Engineer: The target is papillomavirus protein E6: MEPVYSIPALCRLCRVTIDRLHLPCLFCHNVLSLGDLYSFMFKDLNVVIRGYRLFACCVNCLLISANYEMQQYYQCTANASTVQCLTRKSLLFLYVRCDVCMKPLSATEKFDCLTKNDEMHLVRSIWRGTCRLCRKK

The starting antibody Fv, numbered sequentially along its heavy (H:) and light (L:) chains, is: VH: EVQLVESGGGLVQPGGSLRLSCAASGYTPYALGINWVRQAPGKGLEWMGWISYNGGSAIYADSVKGRFTFSLDTSKSTAYLQMNSLRAEDTAVYYCARQEFGEGMAYWGQGTLVTVSS VL: DIQMTQSPSSLSASVGDRVTITCKASQNIDDYLAWYQQKPGKAPKALIYSADRLRSGVPYRFSGSGSGTDFTLTISSLQPEDFATYYCQQYYITPYTFGQGTKVEIK

Structure prediction before any mutation:
């Protein structure tokens, strides 16, 4: 699918601020709150087109999706050090999402994974680790 | 052991009203909401709409929009279908079916018969 | 709205036969396709989701395939308990829609 539709791109295209976007969730169909829109944008997610309608994903359905994908599309588990060996990349240059909330891990959070040699999961060909907020839980 | 049980069906005259209940039990982390599906005698399945557990938003099929209302009572794990201005063509078995993330209508109730006749 | 068309409308088959039912969507629905079994006087029972994923407890003789617009339900060796009506259903976008059904009868 090209082009890719991000929240900022939609705001530019429609010449509106984010608080004026009215996007339904793909899964529960609720219109995203401003908090949902910021969550979607900051998690580097893209708007989906179905039947000539635009959809995003609310925070609640994203959490459900993360758990569902772990159950249905799990591929393997490896410690952070082993992930670096398998990928031939430092975790700092690898795209990693949080297991729970799907947030992309920051460099600092990837460093946490290495320091603790965390178990990481490959799900739908994307590595998963634990972000700082979800780690405290 | 997810279970859905419909109730409230019966005989009603044209123009009348009826409220159906869908009592749900059993937990999954993937439950999204309740679909309402009906089946006229000898006919196929017709989707009437659904209501989301998250925020309680509802979507209605055109055939029932304006006459039917979906609602939830989360404290009782029960969905409701309020039917108003009933017509003979609304005669059907009415099912509730729970939408599961990624899996469609995974769990169905047994159905309740609504007959609209003079 | 997305129309779902099943073929055939009915079929007769013997125990042990391989049965194939097709379902065609009027638009691309990716793999958001489910199959249901309904016996007379009973509620539909979910068999397959995501076009090819078998629900827990459903016998392995049932399988699904396809993506996009063309989908198939296959029963590899028909059993006496498989005589029922089968429905496909898309859950890609609302309004969700069902095929008209395929009745499988004993020959």
């Amino acid at each position: 699918m090209e082009p890719v539709y991000s929240i900022p791109a939609l705001c530019r295209l429609c010449r509106v601020t984010i608080d004026r976007l009215h996007l339904p969730c793909l899964f529960c169909h609720n219109v995203l709150s401003l908090g949902d829109l910021y969550s979607f944008m900051f998690k580097d997610l893209n708007v989906v087109i179905r039947g000539y309608r635009l959809f995003a994903c609310c925070v609640n359905c994203l959490l459900i999706s993360a758990n569902y994908e772990m159950q249905q599309y799990y591929q393997c588990t490896a410690n952070a050090s082993t992930v670096q060996c398998l990928t031939r990349k430092s975790l700092l240059f690898l795209y990693v999402r949080c297991d729970v909330c799907m947030k992309p891990l920051s460099a600092t959070e990837k460093f946490d994974c290495l320091t603790k040699n965390d178990e990481m999961h490959l799900v739908r060909s994307i590595w998963r680790g634990t972000c700082r907020l979800c780690r405290k839980k | 052991e997810v279970q859905l049980v419909e109730s409230g069906g019966g005989l009603v005259q044209p123009g009348g009203s009826l409220r159906l209940s869908c009592a749900a039990s059993g937990y999954t982390p993937y439950a999204l909401g309740i679909n309402w599906v009906r089946q006229a005698p000898g006919k196929g399945l017709e989707w009437m709409g659904w209501i989301s557990y998250n925020g309680g938003s509802a979507i209605y099929a055109d055939s029932v929009k304006g006459r039917f209302t979906f609602s939830l009572d989360t404290s009782k794990s029960t969905a409701y279908l309020q039917m108003n201005s009933l017509r003979a063509e609304d005669t059907a078995v009415y099912y509730c079916a729970r939408q599961e993330f990624g899996e469609g209508m995974a769990y169905w109730g047994q159905g309740t018969l609504v007959t609209v006749s003079s | 709205d997305i129309q779902m068309t099943q073929s055939p409308s009915s079929l007769s088959a013997s125990v042990g036969d391989r049965v194939t039912i097709t379902c065609k969507a009027s638009q691309n629905i990716d793999d958001y396709l489910a199959w249901y079994q309904q016996k007379p006087g009973k509620a539909p029972k979910a068999l397959i989701y995501s076009a090819d994923r078998l629900r827990s407890g459903v016998p392995y003789r049932f399988s699904g395939s396809g993506s996009g617009t063309d989908f198939t339900l296959t029963i590899s060796s028909l059993q006496p308990e498989d005589f029922a009506t089968y429905y496909c259903q898309q859950y890609y976008i609302t309004p969700y829609t069902f095929g008209q059904g395929t009745k499988v009868e004993i020959k």

Analyst: The structures are modelled, and every effect on binding is an estimate from them, untested by experiment.

Engineer: True or false: combining H:G55T, H:S57L and L:I93K changes predicted binding very little.

Analyst: False; predicted binding deteriorates sharply. In the starting design, H:Ser57 in CDR-H2 rests against the target's Asn30, which H:Gly55 only grazes, and L:Ile93 in CDR-L3 lies against the target's Arg50 and Arg53. A lysine beside those arginines could be repelled, but the mutant cannot be placed reliably on E6, and no substitution can be blamed individually. The starting design remains the running best.

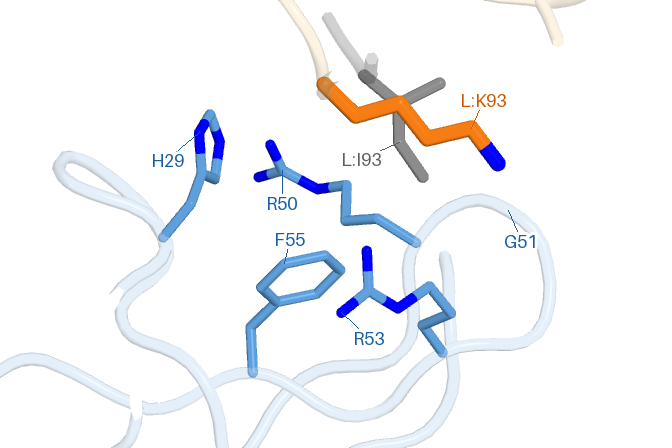
L:I93K near target Arg50, Arg53 and Phe55, with the old side chain gray, the new one orange and target residues blue. These views use one predicted model apiece and draw its polar contacts as dashes; a bond that most other predictions lack is treated as absent in the text.

Engineer: Is the mutant with only H:S57T a poorer binder than the running best?

Analyst: No, it is predicted to be about equivalent. Threonine keeps serine's hydroxyl and adds a methyl group. It still meets the target's Asn30, now with a hydrogen bond, and also reaches His29. These extra contacts bring no clear advantage, so the serine stays.

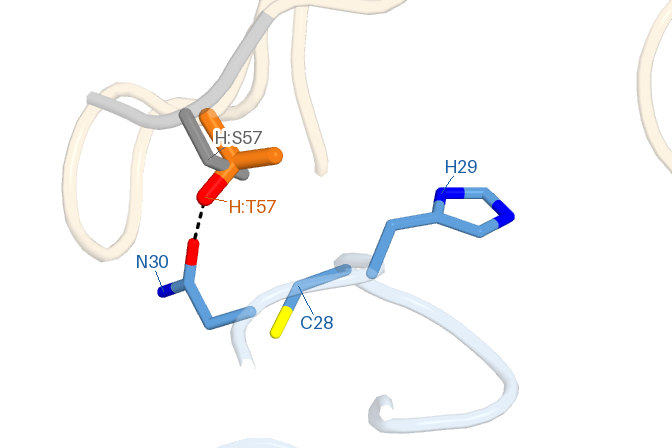
H:S57T beside target Cys28, His29 and Asn30.

Engineer: Choose one label for H:L32W with H:E103D and L:Y92W: beneficial, detrimental or neutral.

Analyst: Strongly detrimental, by prediction. On the target, Phe27 normally meets H:Leu32 of CDR-H1, Tyr68 meets H:Glu103 of CDR-H3, and Arg50 lies against L:Tyr92 of CDR-L3 and hydrogen-bonds to its backbone. The tryptophans may be too bulky and the aspartate too short, but there is no trustworthy modelled arrangement to settle that. None is kept.

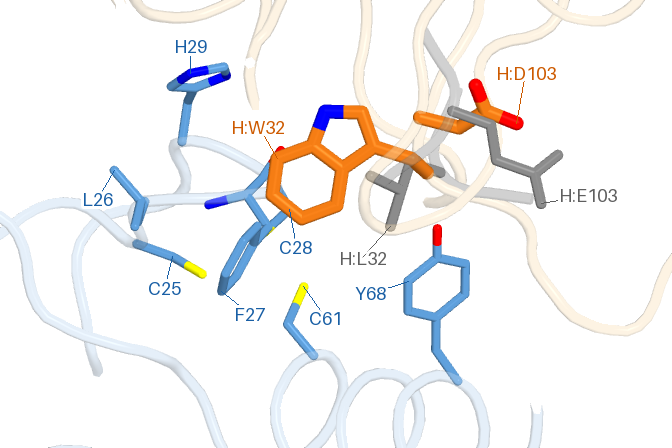
H:L32W and H:E103D laid onto the earlier design's pose, near target Phe27, Cys28 and Tyr68.

Engineer: Does combining H:S52D, H:I59R and L:R53K weaken or strengthen the association?

Analyst: It greatly weakens the computed association. In CDR-H2, H:Ser52 and H:Ile59 sit against target Cys28 and His29, respectively. In CDR-L2, L:Arg53 hydrogen-bonds to target Gln72 and leans on Tyr73. The mutant puts charges at two uncharged contact positions and trades arginine's broad hydrogen-bonding group for an amine. Any of these might hurt, but its own contacts are too uncertain to read. The running best is unchanged.

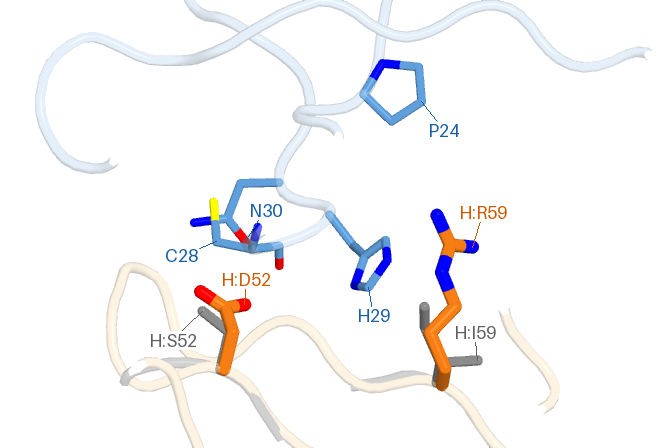
H:I59R and H:S52D superimposed on the earlier design's pose, with target Cys28, His29 and Asn30.

Engineer: Rank the mutant carrying H:Y30L, H:S52Y and L:T94Q against the running best: which binds more strongly?

Analyst: The running best, by a wide predicted margin, so it stays. Its H:Tyr30 in CDR-H1 covers Asn67 and Tyr68 on a target helix, H:Ser52 meets target Cys28, and the backbone of L:Thr94 hydrogen-bonds to target Arg53. Removing a ring at H:30 may cost packing, while adding one at H:52 may crowd the target loop. Both are guesses, since the mutant's position on E6 is unresolved.

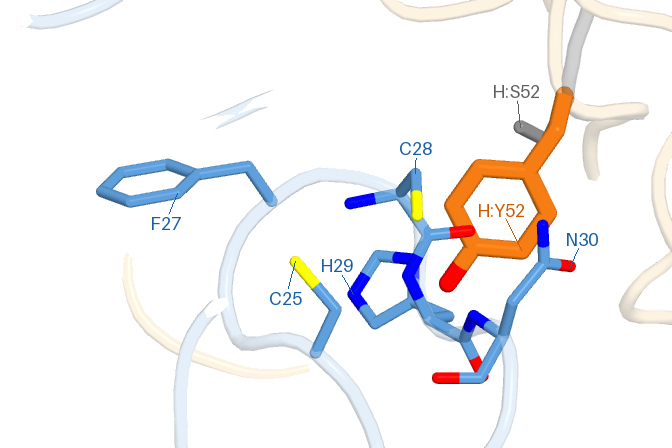
H:S52Y laid onto the earlier design's pose, near target Cys28, His29 and Asn30.

Engineer: How does binding shift, if at all, with H:F101Y?

Analyst: Predicted binding shifts upward. Either ring at this CDR-H3 position nestles against target Phe27, Ile64, Ser65 and Tyr68. With tyrosine, H:Tyr30 also reaches target Ile64, and H:Glu103 gains a hydrogen bond to target Tyr68. The added hydroxyl seems to preserve the largely hydrophobic fit while letting nearby residues settle better. This mutant becomes the running best.

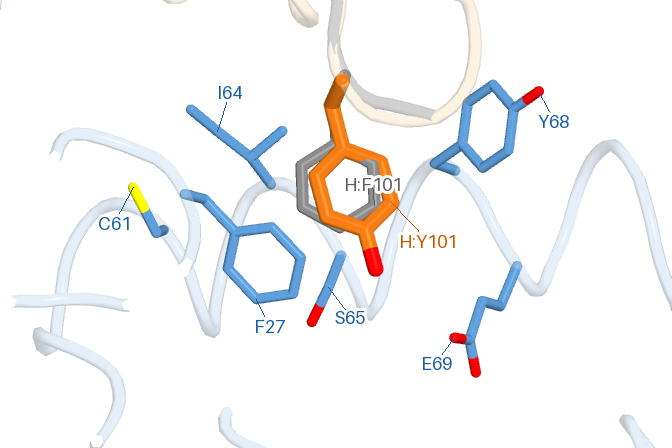
H:F101Y among target Phe27, Ile64, Ser65, Tyr68 and Glu69.

Engineer: True or false: compared with the running best, L:Y96D changes binding very little.

Analyst: False; modelled binding falls steeply. L:Tyr96 in CDR-L3 only brushes target His29, and aspartate makes no lasting contact. Elsewhere, H:Tyr30 loses target Ile64, and H:Ser52 loses a hydrogen bond to target Asn30. So faint a direct contact hardly explains the drop; the ring may instead support the neighbouring loops. Tyrosine is retained.

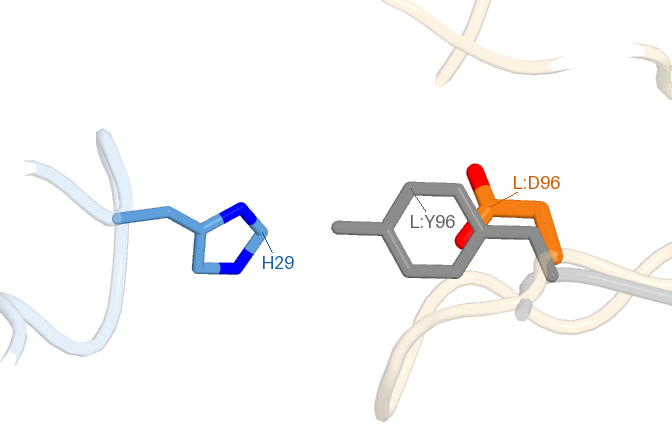
L:Y96D with target His29.

Engineer: Is the mutant with H:Y101F, L:Y92Q and L:P95Q a poorer binder?

Analyst: Yes, it is predicted to be poorer, and is dropped. Phenylalanine keeps the ring's packing partners, but the contacts gained earlier by H:Tyr30 and H:Glu103 disappear. L:Gln92 still touches target Arg50 but lacks the backbone hydrogen bond, and L:Tyr32 stops packing against that arginine. L:Gln95 loses proline's glancing contact with target Arg53. The reversion probably contributes, though the light-chain substitutions may too.

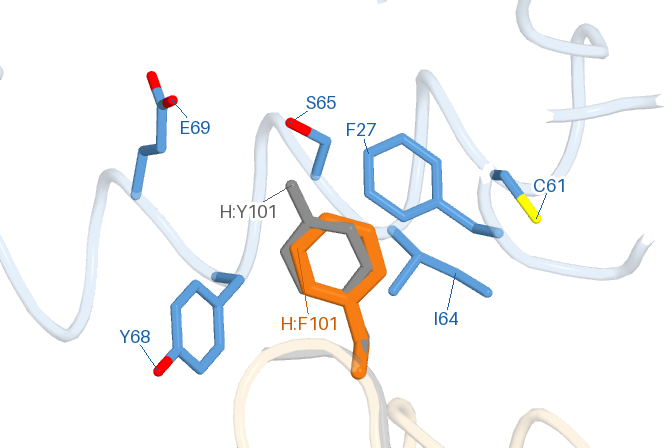
H:Y101F beside target Phe27, Ile64, Ser65 and Tyr68.

Engineer: Which label fits H:Y53T: beneficial, detrimental or neutral?

Analyst: Beneficial, in the prediction. Neither residue at this CDR-H2 position holds a steady contact with E6, so direct contacts do not explain the gain. A smaller, beta-branched side chain might help the loop present its other residues. H:Y53T joins H:F101Y in the running best.

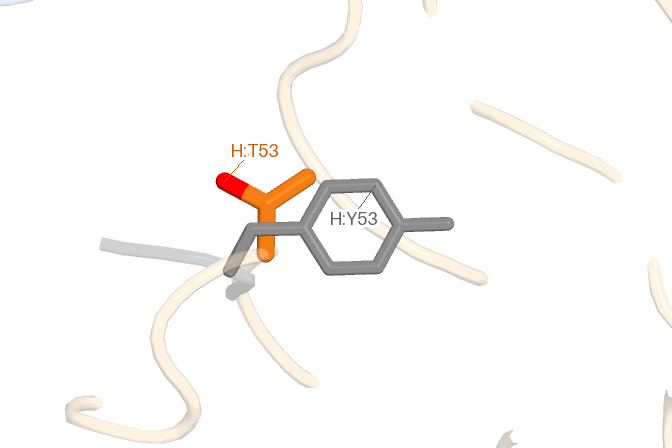
H:Y53T, with no target residue close enough to be drawn.

Engineer: Does H:Y101D weaken or strengthen the association?

Analyst: It is expected to weaken it severely. In the running best, H:Tyr101 lies against target Phe27, Ile64, Ser65 and Tyr68, and now also hydrogen-bonds to Glu69. The mutant has no dependable modelled fit. Aspartate plausibly fails because it removes the ring and brings negative charge near both hydrophobic residues and that glutamate. Tyrosine stays.

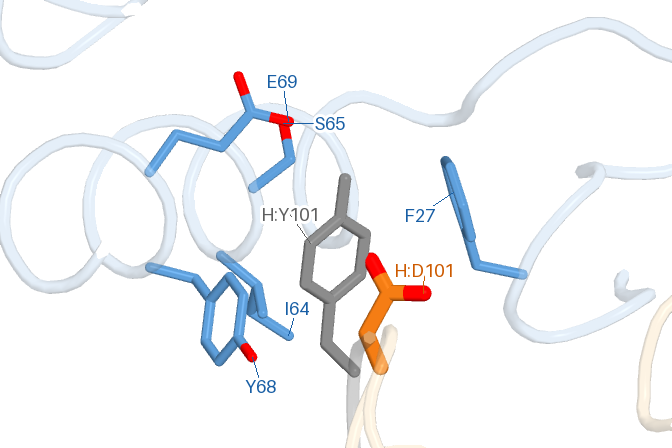
H:Y101D overlaid on the earlier design's pose, with target Phe27, Ile64, Tyr68 and Glu69.

Engineer: Rank H:Y101R against the running best: which binds more strongly?

Analyst: The running best is predicted to bind far more strongly, and is kept. Arginine could in principle pair with target Glu69, yet no convincing arrangement emerges to replace tyrosine's packing and hydrogen bond. With both charges faring badly, this patch appears to prefer a neutral aromatic ring.

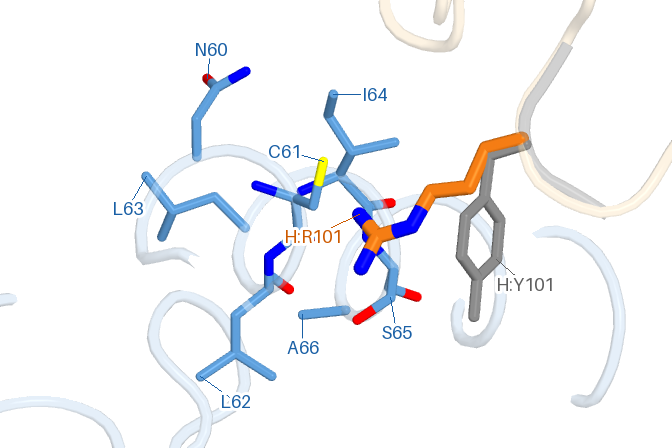
H:Y101R laid onto the earlier design's pose, near target Cys61, Ile64 and Ser65.

Engineer: How does binding shift, if at all, with H:S57K?

Analyst: Computed binding shifts downward. Like H:Ser57 in the running best, lysine touches target His29 and Asn30 and bonds to Asn30 through its backbone. However, H:Asn54 trades its side-chain hydrogen bond to Asn30 for a backbone one, and L:Tyr96 loses a hydrogen bond it now makes to His29. The long, charged side chain may disturb this polar network, so serine remains preferable.

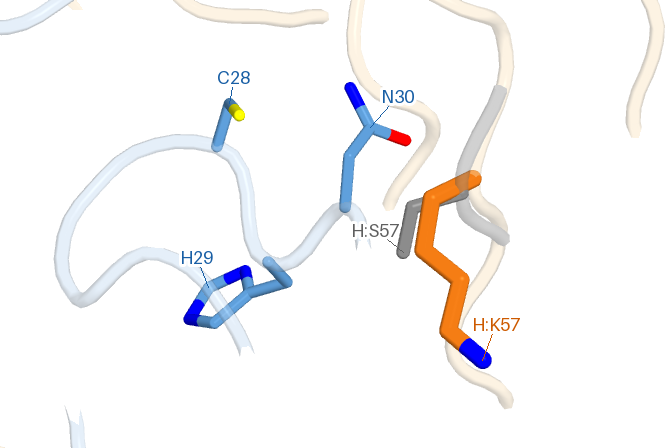
H:S57K next to target Cys28, His29 and Asn30.

Engineer: True or false: H:Y30R, H:A31S and H:Y101F together change binding very little.

Analyst: False; predicted binding deteriorates greatly. H:Arg30 keeps target Tyr68 and hydrogen-bonds to Gln71, but gives up tyrosine's packing against Ile64 and Asn67. H:Ser31 loses alanine's faint touch on Ile64, and H:Phe101 packs as before but cannot bond to target Glu69. H:Glu103 also lets go of target Tyr68, and L:Tyr96 loses its bond to target His29. The hold on the helix seems to loosen, though each substitution's share is unknown. None carries forward.

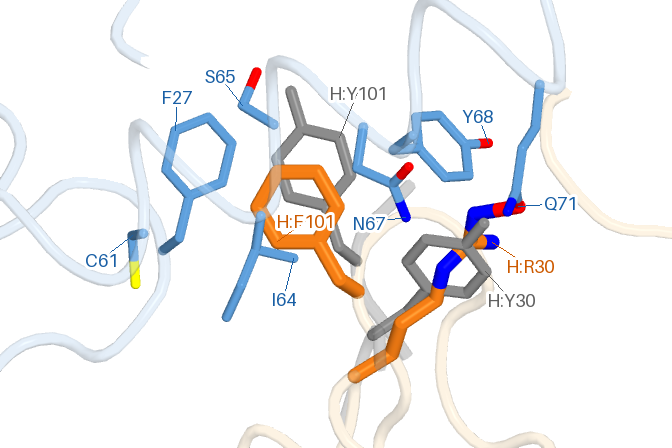
H:Y101F and H:Y30R with target Phe27, Ile64, Asn67, Tyr68 and Gln71.

Engineer: Is the mutant with H:S57T, H:G102L and L:Y49F a poorer binder than the running best?

Analyst: No, it is predicted to be a better one, and becomes the running best. H:Thr57 keeps serine's contacts and adds a side-chain hydrogen bond to target Asn30. In CDR-H3, H:Leu102 presses against target Tyr68, which glycine only skims. In the framework, L:Phe49 still grazes Tyr68 but loses tyrosine's marginal contact with target Gln72. Since H:S57T alone is about neutral in the starting design, leucine covering the aromatic ring is an appealing explanation, but no mutant isolates it.

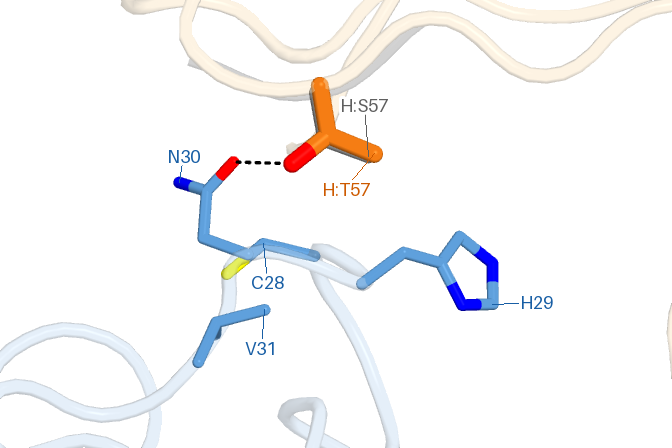
H:S57T near target Cys28, His29, Asn30 and Val31.

Engineer: Which design is best overall?

Analyst: The one carrying H:Y53T, H:S57T, H:F101Y, H:G102L and L:Y49F. It is predicted to bind far better than the start, with a confidently modelled interface. Its sequence is: VH: EVQLVESGGGLVQPGGSLRLSCAASGYTPYALGINWVRQAPGKGLEWMGWISTNGGTAIYADSVKGRFTFSLDTSKSTAYLQMNSLRAEDTAVYYCARQEYLEGMAYWGQGTLVTVSS VL: DIQMTQSPSSLSASVGDRVTITCKASQNIDDYLAWYQQKPGKAPKALIFSADRLRSGVPYRFSGSGSGTDFTLTISSLQPEDFATYYCQQYYITPYTFGQGTKVEIK

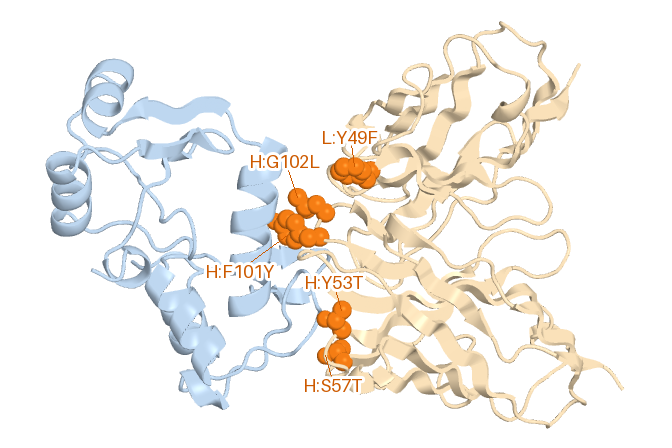
The whole final complex, with the target pale blue, the binder pale orange and side chains that differ from the start as orange spheres.

Engineer: What does this target want from a binder?

Analyst: The predictions favor aromatic and hydrophobic cover over target Phe27 and the helix bearing Ile64 and Tyr68. H:Tyr101 is central, supplying a ring for packing and a hydroxyl for target Glu69. H:Tyr30, H:Leu32 and H:Leu102 extend that cover, while H:Glu103 hydrogen-bonds to Tyr68.

At the target's Cys28 to Asn30 loop, they favor small, neutral hydrogen-bonding residues, namely H:Ser52, H:Asn54 and threonine or serine at H:57, flanked by H:Trp50, H:Ile59 and L:Tyr96. Threonine is preferred to tyrosine at H:53, despite making no steady contact. The light chain holds target Arg50 with L:Tyr32, L:Tyr92 and L:Ile93, and target Gln72 and Tyr73 with L:Arg53.

The predictions disfavor either charge at H:101, lysine at H:57 and aspartate at L:96. Bulk at H:32 or H:52, loss of the H:30 ring and positive charge at L:93 are also suspect, though that evidence comes only from combined substitutions.